The starting design was a helical minibinder of 93 residues, modelled against a rhodanese-like domain-containing protein from Lactococcus.

Target sequence: MFHIFRQRKTITMPVLLQKLNKGRPVVGDVRERSEYEAGHLKGVRNVPLKELNQLSLANDTPVYVLCQSGKRSKQAYKTLEKKGMIVLDVEGGMNTYKGRVVK

Starting design: SDEDEARAEARLRRLARNKDFDGMRALFKKKDLDKGDVKDFVKDLMKFFDKDYKSMTRDELDILANILKFLENYDNPDAAKLRKEAKKAKKNA

Modelled complex:
Amino acid sequence: MFHIFRQRKTITMPVLLQKLNKGRPVVGDVRERSEYEAGHLKGVRNVPLKELNQLSLANDTPVYVLCQSGKRSKQAYKTLEKKGMIVLDVEGGMNTYKGRVVK
Amino acid sequence: SDEDEARAEARLRRLARNKDFDGMRALFKKKDLDKGDVKDFVKDLMKFFDKDYKSMTRDELDILANILKFLENYDNPDAAKLRKEAKKAKKNA
Repeated sequence: MFHIFRQRKTITMPVLLQKLNKGRPVVGDVRERSEYEAGHLKGVRNVPLKELNQLSLANDTPVYVLCQSGKRSKQAYKTLEKKGMIVLDVEGGMNTYKGRVVK
Repeated sequence: SDEDEARAEARLRRLARNKDFDGMRALFKKKDLDKGDVKDFVKDLMKFFDKDYKSMTRDELDILANILKFLENYDNPDAAKLRKEAKKAKKNA
């Protein structure tokens, strides 16, 4: 049933990784640039919280957001949802990722 | 799926914001939603409103009121009652 107010939509890291393997989802790593450059998921873009206003997508294109622990991506979720975007928050962020990172 | 839910919910919010009642009707038909589903949805909206109405923005209250106006087509008296409460809350927002 519809939950049209104040219900954060989430996915898990394994589900995000499946999407990255099969296609080119729009994924934003909202950590600071230094954290991103120290190691990040292949195929994701760095969009720190201060830069979220620069993100522009078609209304029907979902964006997946992640950070280190999930705290910052929860804030990013709220900001992007207010802009009318379809947003999913990756639960637990990079802390739940056990694979290799790229620089 | 969470993505399918997010898409449908964003669509409903847009349709309601734009007062697109034909669009809401088409969405409910596509999802095969009936009078019983509407009853459950209104009950959930009542619980949310009772808990959170003081923090709702005017835009959210407008969306809620327009959805409830649409849902009155399902002969749900609680939808009409909650719509009146949402309009009162908007005056104070």

The binder gathered around the target's N-terminal tail, enclosing target F2 between helices 1, 2 and 3 and target F5 between helices 3 and 4. Helix 1 also lay against the body of the target, touching its P62, I86 and L88, and formed salt bridges with target K9, K19 and E81.

All structures and outcomes here were computed from predicted complexes and their interfaces, not measured. Each mutant was built on the reference, meaning the best design so far, and its changes were carried forward only if it outperformed that design in silico.

## Mutant 1: D52H and A93V

Neither binder D52, in helix 3, nor A93, at the C terminus, had a stable contact with the target. Changing both was predicted to improve binding, and this mutant became the reference. H52 formed a hydrogen bond with target R6, while V93 remained out of contact. The histidine was therefore the likelier contributor, although the changes were not tested separately.

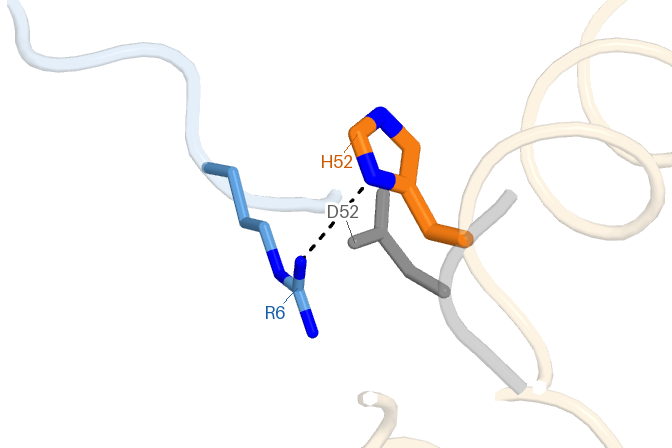
D52H beside target R6, with the old side chain in gray, the new one in orange and the target in blue. Throughout, dashed lines are the polar contacts of just the one model drawn; a bond that most other predictions lack is treated as absent in the text.

## Mutant 2: R13N and K31H

Binder R13, in helix 1, hydrogen-bonded to the backbone of target I4 and formed a salt bridge with target E81, while K31 in helix 2 rested against target F2. Predicted binding was far weaker. The mutant could not be placed reliably on the target. Asparagine, short and neutral, probably could not span the tail and the domain as arginine had, though K31H may have contributed.

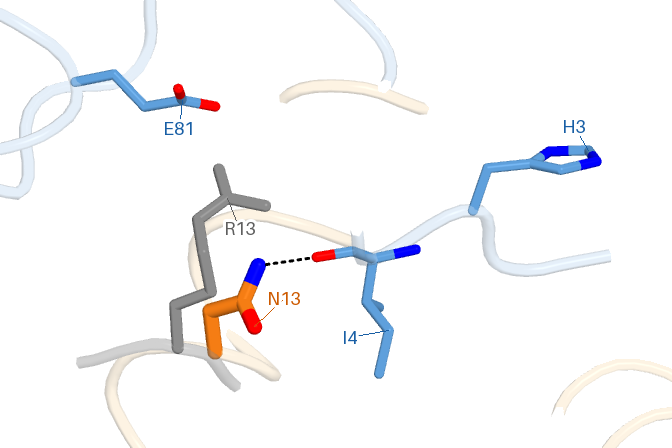
R13N with target H3, I4 and E81.

## Mutant 3: R7L and E60G

In helix 1, binder R7 touched target I86; in helix 4, E60 lay against target F5 and paired with target R6. The mutant underperformed badly in silico, and its position on the target was uncertain. Glycine removes the acid and tends to destabilize helices, making E60G a plausible cause, but R7L could not be excluded.

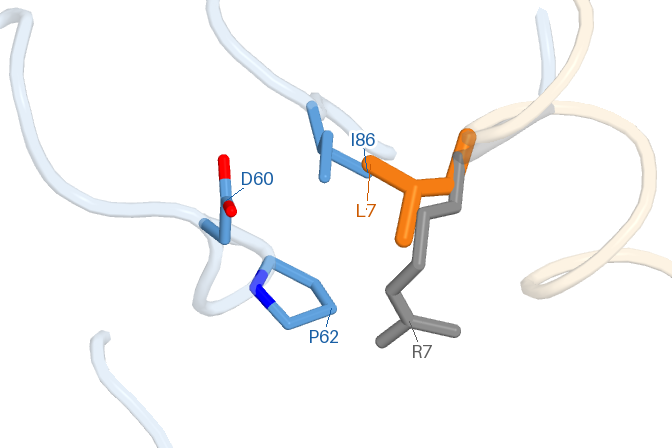
R7L laid onto the earlier design's pose, with target D60, P62 and I86.

## Mutant 4: R7F and D59W

Aromatic residues replaced binder R7, which contacted target I86, and D59 in helix 4, which had no regular partner. Predicted binding was about the same, so the reference stayed. F7 lay against target P62 and I86, and W59 touched target K82 and hydrogen-bonded to its backbone. Binder R14 also gained hydrogen bonds to the backbone of target N59 and G84. These additions may have been offset at the tail, where binder E9 lost contact with target I4 and binder M56 with target F5.

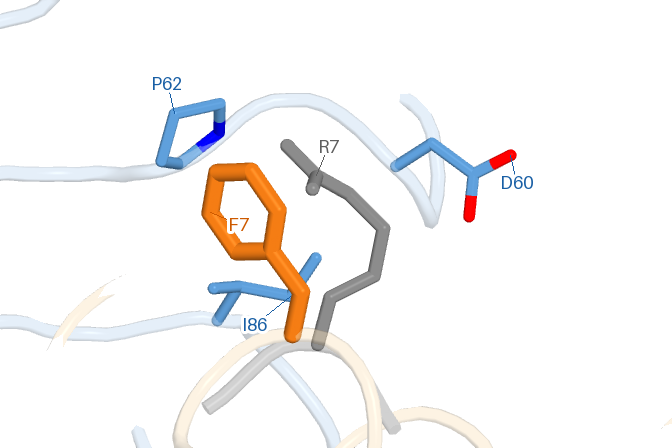
R7F near target D60, P62 and I86.

## Mutant 5: E5Q and E9S

Binder E5 and E9, in helix 1, both formed salt bridges with target K9. E9 also touched target F2, H3 and I4 and hydrogen-bonded to the H3 backbone. The result was a predicted loss, with no dependable binding arrangement. Neutralizing both acids probably deprived target K9 of its charge partners.

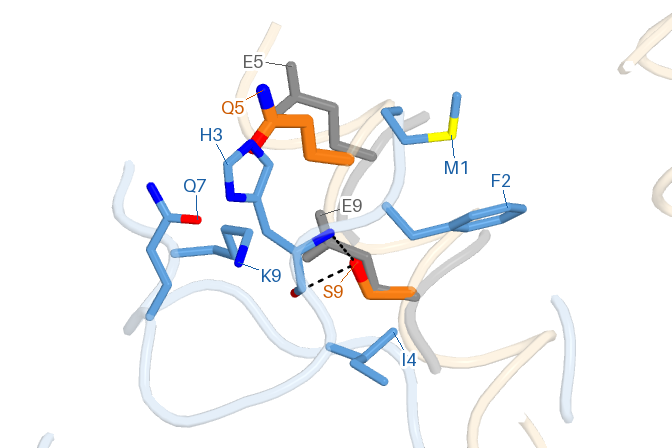
E9S and E5Q with target M1, F2, H3, I4, Q7 and K9.

## Mutant 6: L12I and M56F

Binder L12, in helix 1, contacted target F2, and M56, in the loop before helix 4, contacted target F5. The modelled interface deteriorated, and the binder's placement became unreliable. Both replacements were still hydrophobic, so shape was the likely problem: isoleucine branches closer to the backbone than leucine, and phenylalanine is stiffer than methionine. Either could have been responsible.

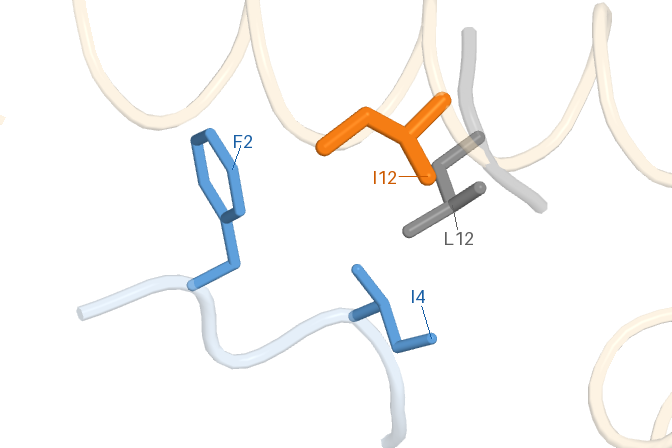
L12I beside target F2 and I4.

## Mutant 7: E60N

This single change replaced the binder glutamate that touched target F5 and formed a salt bridge with target R6. It was predicted to impair binding severely, and no trustworthy arrangement of the complex emerged. Asparagine is shorter and uncharged, suggesting that this part of the tail depended on glutamate's charge, its reach or both. Losing E60 could thus also account for mutant 3.

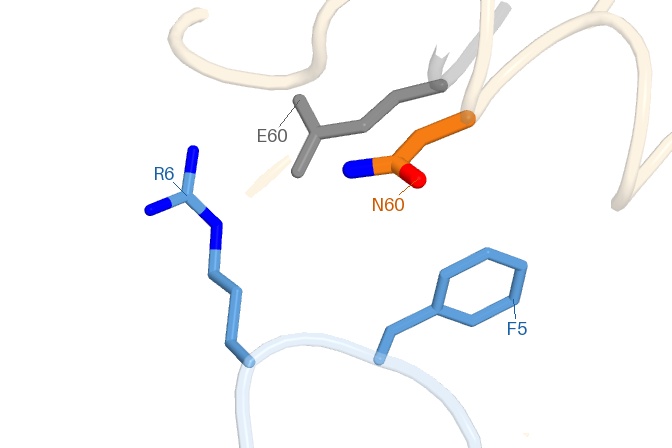
E60N beside target F5 and R6.

## Mutant 8: E9M

Binder E9 sat against target F2, H3 and I4, bonding to the H3 backbone and pairing with target K9. With methionine there, predicted binding was much weaker, and the binder had no well-defined position. Methionine offers similar length but no carboxylate, so filling the space apparently could not substitute for the polar interactions.

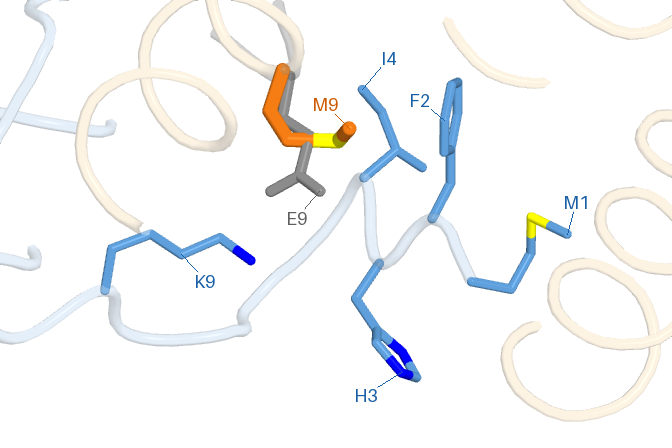
E9M among target M1, F2, H3, I4 and K9.

## Mutant 9: R13G and R14M

Binder R13 linked target I4 and E81, and its neighbor R14 formed a salt bridge with target D60. A large predicted loss followed, leaving the new contacts undetermined. Removing both positive charges probably broke the attachment to these target acids, and glycine may also have loosened helix 1.

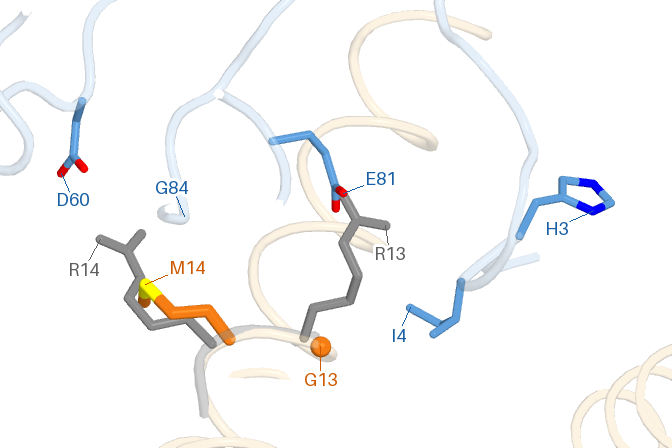
R13G and R14M laid onto the earlier design's pose, with target H3, I4, D60, E81 and G84.

## Mutant 10: F41I and F48Y

Both binder rings belonged to helix 3, with F41 against target M1 and F2, and F48 against target F5 and R6. The mutant underperformed in silico and could not be positioned with confidence. Isoleucine may have left a gap around target F2, or the tyrosine hydroxyl may have fitted poorly near target F5.

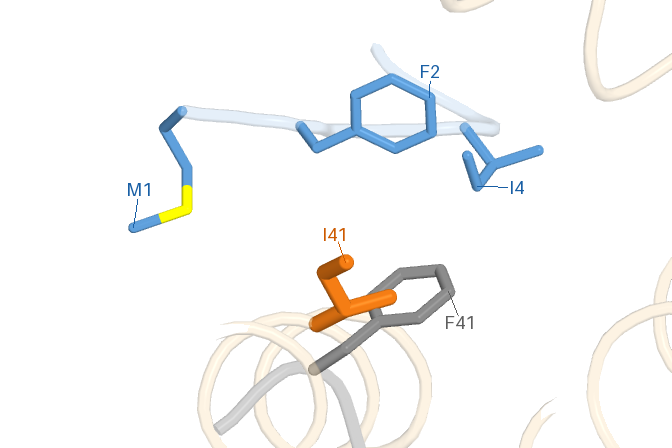
F41I with target M1, F2 and I4.

## Mutant 11: R17Q and L33M

Binder R17, in helix 1, only grazed target K82, while L33, in the loop after helix 2, lay against target F2. Together the changes were predicted to impair binding. M33 still touched target F2, and Q17 had no lasting partner, so the contacts offered no clear explanation.

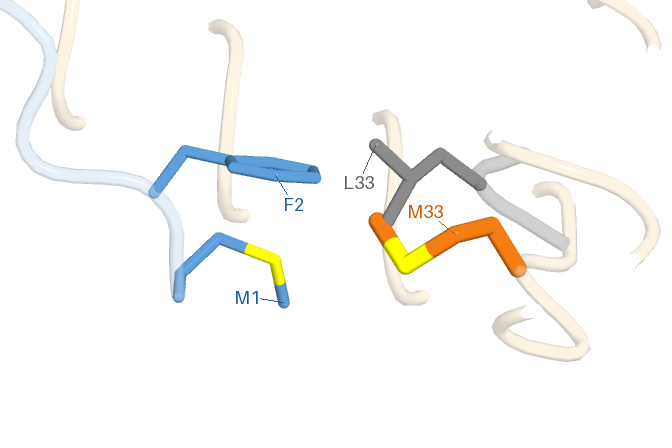
L33M beside target M1 and F2.

## Mutant 12: E9D

This change shortened the binder acid that touched target F2, H3 and I4 and bonded to the target's H3 backbone and K9 side chain. The modelled interface improved, making this mutant the reference. D9 kept all those interactions. Elsewhere, binder R14 gained a hydrogen bond to the backbone of target G84, and binder L45 met target F5 while M56 lost touch with it. The shorter acid may have let the tail settle more favorably without giving up the charge.

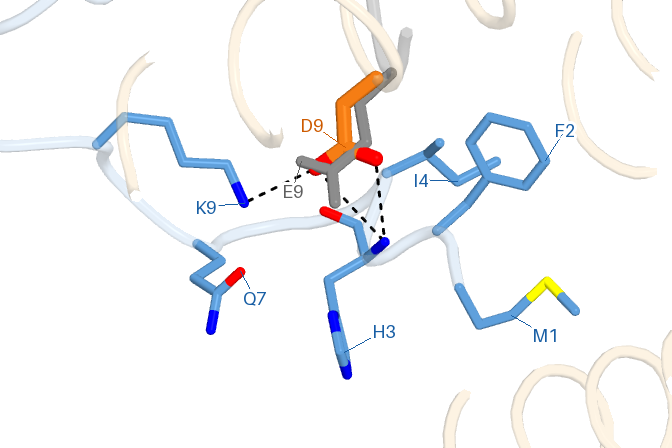
E9D among target M1, F2, H3, I4, Q7 and K9.

## Mutant 13: D9Q and R13D

Binder D9 held the target's H3 backbone and K9, while R13 held its I4 backbone and E81. Predicted binding fell sharply, and the complex had no reliable geometry. Glutamine removed the charge facing target K9, and aspartate at binder position 13 would be expected to repel target E81. Either might have been enough.

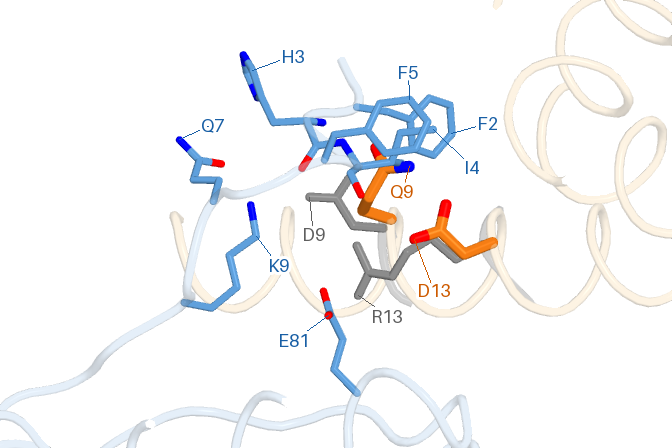
D9Q and R13D laid onto the earlier design's pose, with target F2, H3, I4, F5, Q7, K9 and E81.

## Mutant 14: D2M and S55D

Binder D2, at the start of helix 1, made only glancing contact with target K9, T10 and L88. S55, in the loop after helix 3, hydrogen-bonded to target R6. The pair gave a large predicted gain and became the reference.

M2 nestled against target K9 and L88, while D55 kept the backbone hydrogen bond to target R6 and added a salt bridge. Binder H52 now also rested against that arginine, although binder R7 lost its contacts with target D60 and P62. Better hydrophobic coverage and the extra charge pair could both have helped; their shares were not separated.

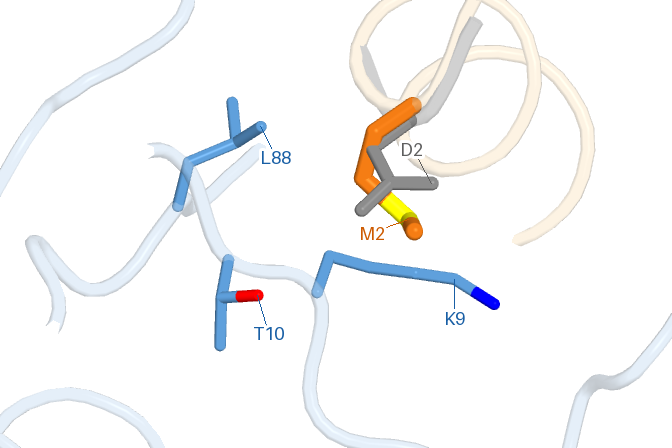
D2M with target K9, T10 and L88.

## Mutant 15: A8G and D9Y

In helix 1, binder A8 touched target F2, and D9 engaged the target from F2 to I4 as well as at K9. The modelled interface deteriorated greatly, leaving no credible placement. A bulky, neutral tyrosine probably could not reproduce the small acid's interactions, and glycine may have weakened the helix.

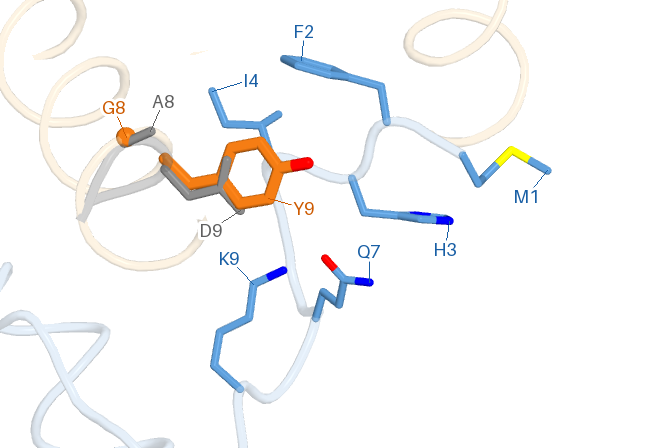
D9Y and A8G with target M1, F2, H3, I4, Q7 and K9.

## Mutant 16: K31L and A65I

Binder K31 leaned on target F2, whereas A65, in helix 4, had no consistent target contact. Predicted binding was essentially unchanged, and neither change was kept. L31 still touched target F2, I65 found no partner, and binder R14 picked up a contact with target N59. Lysine's hydrocarbon stem had probably already supplied what leucine offered.

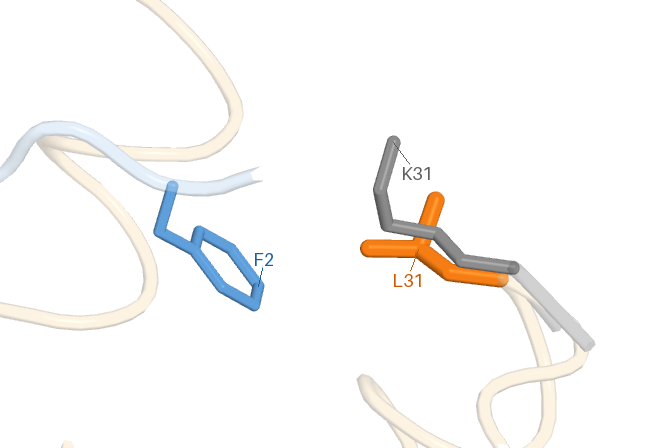
K31L beside target F2.

## Mutant 17: D9N and R14F

Binder D9 bonded to the target's H3 backbone and K9, and R14 to its D60 and G84 backbone. This mutant underperformed by a wide margin in silico, and its contacts could not be assigned. Asparagine nearly matches aspartate in shape, which again pointed to charge at position 9, though losing the arginine's interactions may also have mattered.

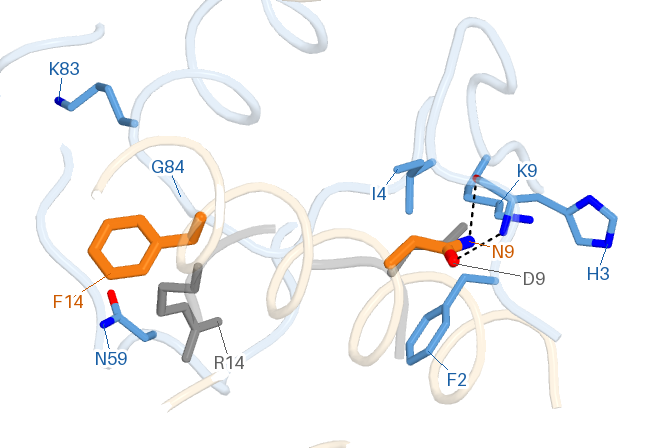
D9N and R14F with target F2, H3, I4, K9, N59, K83 and G84.

## Mutant 18: R13A and L64Y

Binder R13 spanned target I4 and E81, and L64, in helix 4, contacted target F5. The changes were predicted to impair binding greatly. A13 had no stable target contact, while the binder's new Y64 still touched target F5. The missing arginine was the likelier cause, although a poor fit of the tyrosine remained possible.

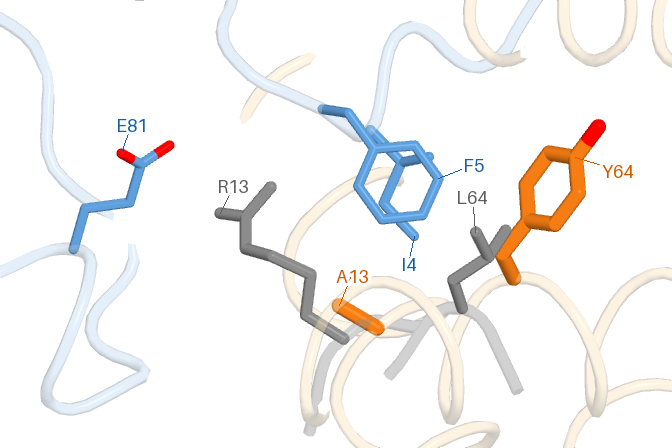
R13A and L64Y with target I4, F5 and E81.

## The final design

The best design was mutant 14, carrying D2M, E9D, D52H, S55D and A93V. It far outperformed the starting design in silico, and its interface was predicted with confidence.

Final design: SMEDEARADARLRRLARNKDFDGMRALFKKKDLDKGDVKDFVKDLMKFFDKHYKDMTRDELDILANILKFLENYDNPDAAKLRKEAKKAKKNV

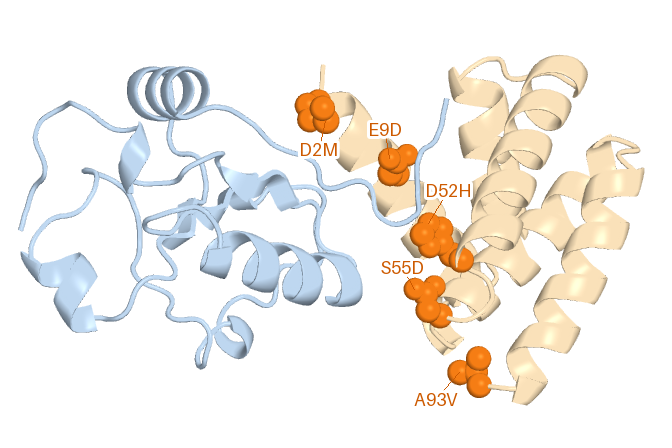
The whole final complex, with the target in pale blue, the binder in pale orange and side chains that differ from the start as orange spheres.

## What this target wants from a binder

The predictions favored a binder that surrounds the hydrophobic residues of the target's tail and secures it with charged side chains. The clearest evidence came from single changes at binder positions 9 and 60. Position 9 called for an acid facing the target's K9 and H3 backbone, preferably aspartate, and position 60 favored glutamate beside target F5 and R6. Arginine at binder position 13 also appeared central, linking target I4 to E81: every mutant lacking it suffered a large predicted loss, though each carried a second change.

Around the target's F2 and F5 rings, the models favored keeping binder L12, L33, F41, F48 and L64, on the evidence of paired changes. Binder H52 and D55 near target R6, and M2 against target L88, accompanied predicted gains. Phenylalanine at binder position 7 and leucine at 31 were tolerated without evident benefit.

The predictions argued against neutralizing binder positions 9 or 60, replacing R13, or assuming that hydrophobic residues around the tail are interchangeable. Extra contacts on the body of the target brought no net predicted gain when contacts with the tail were lost alongside them.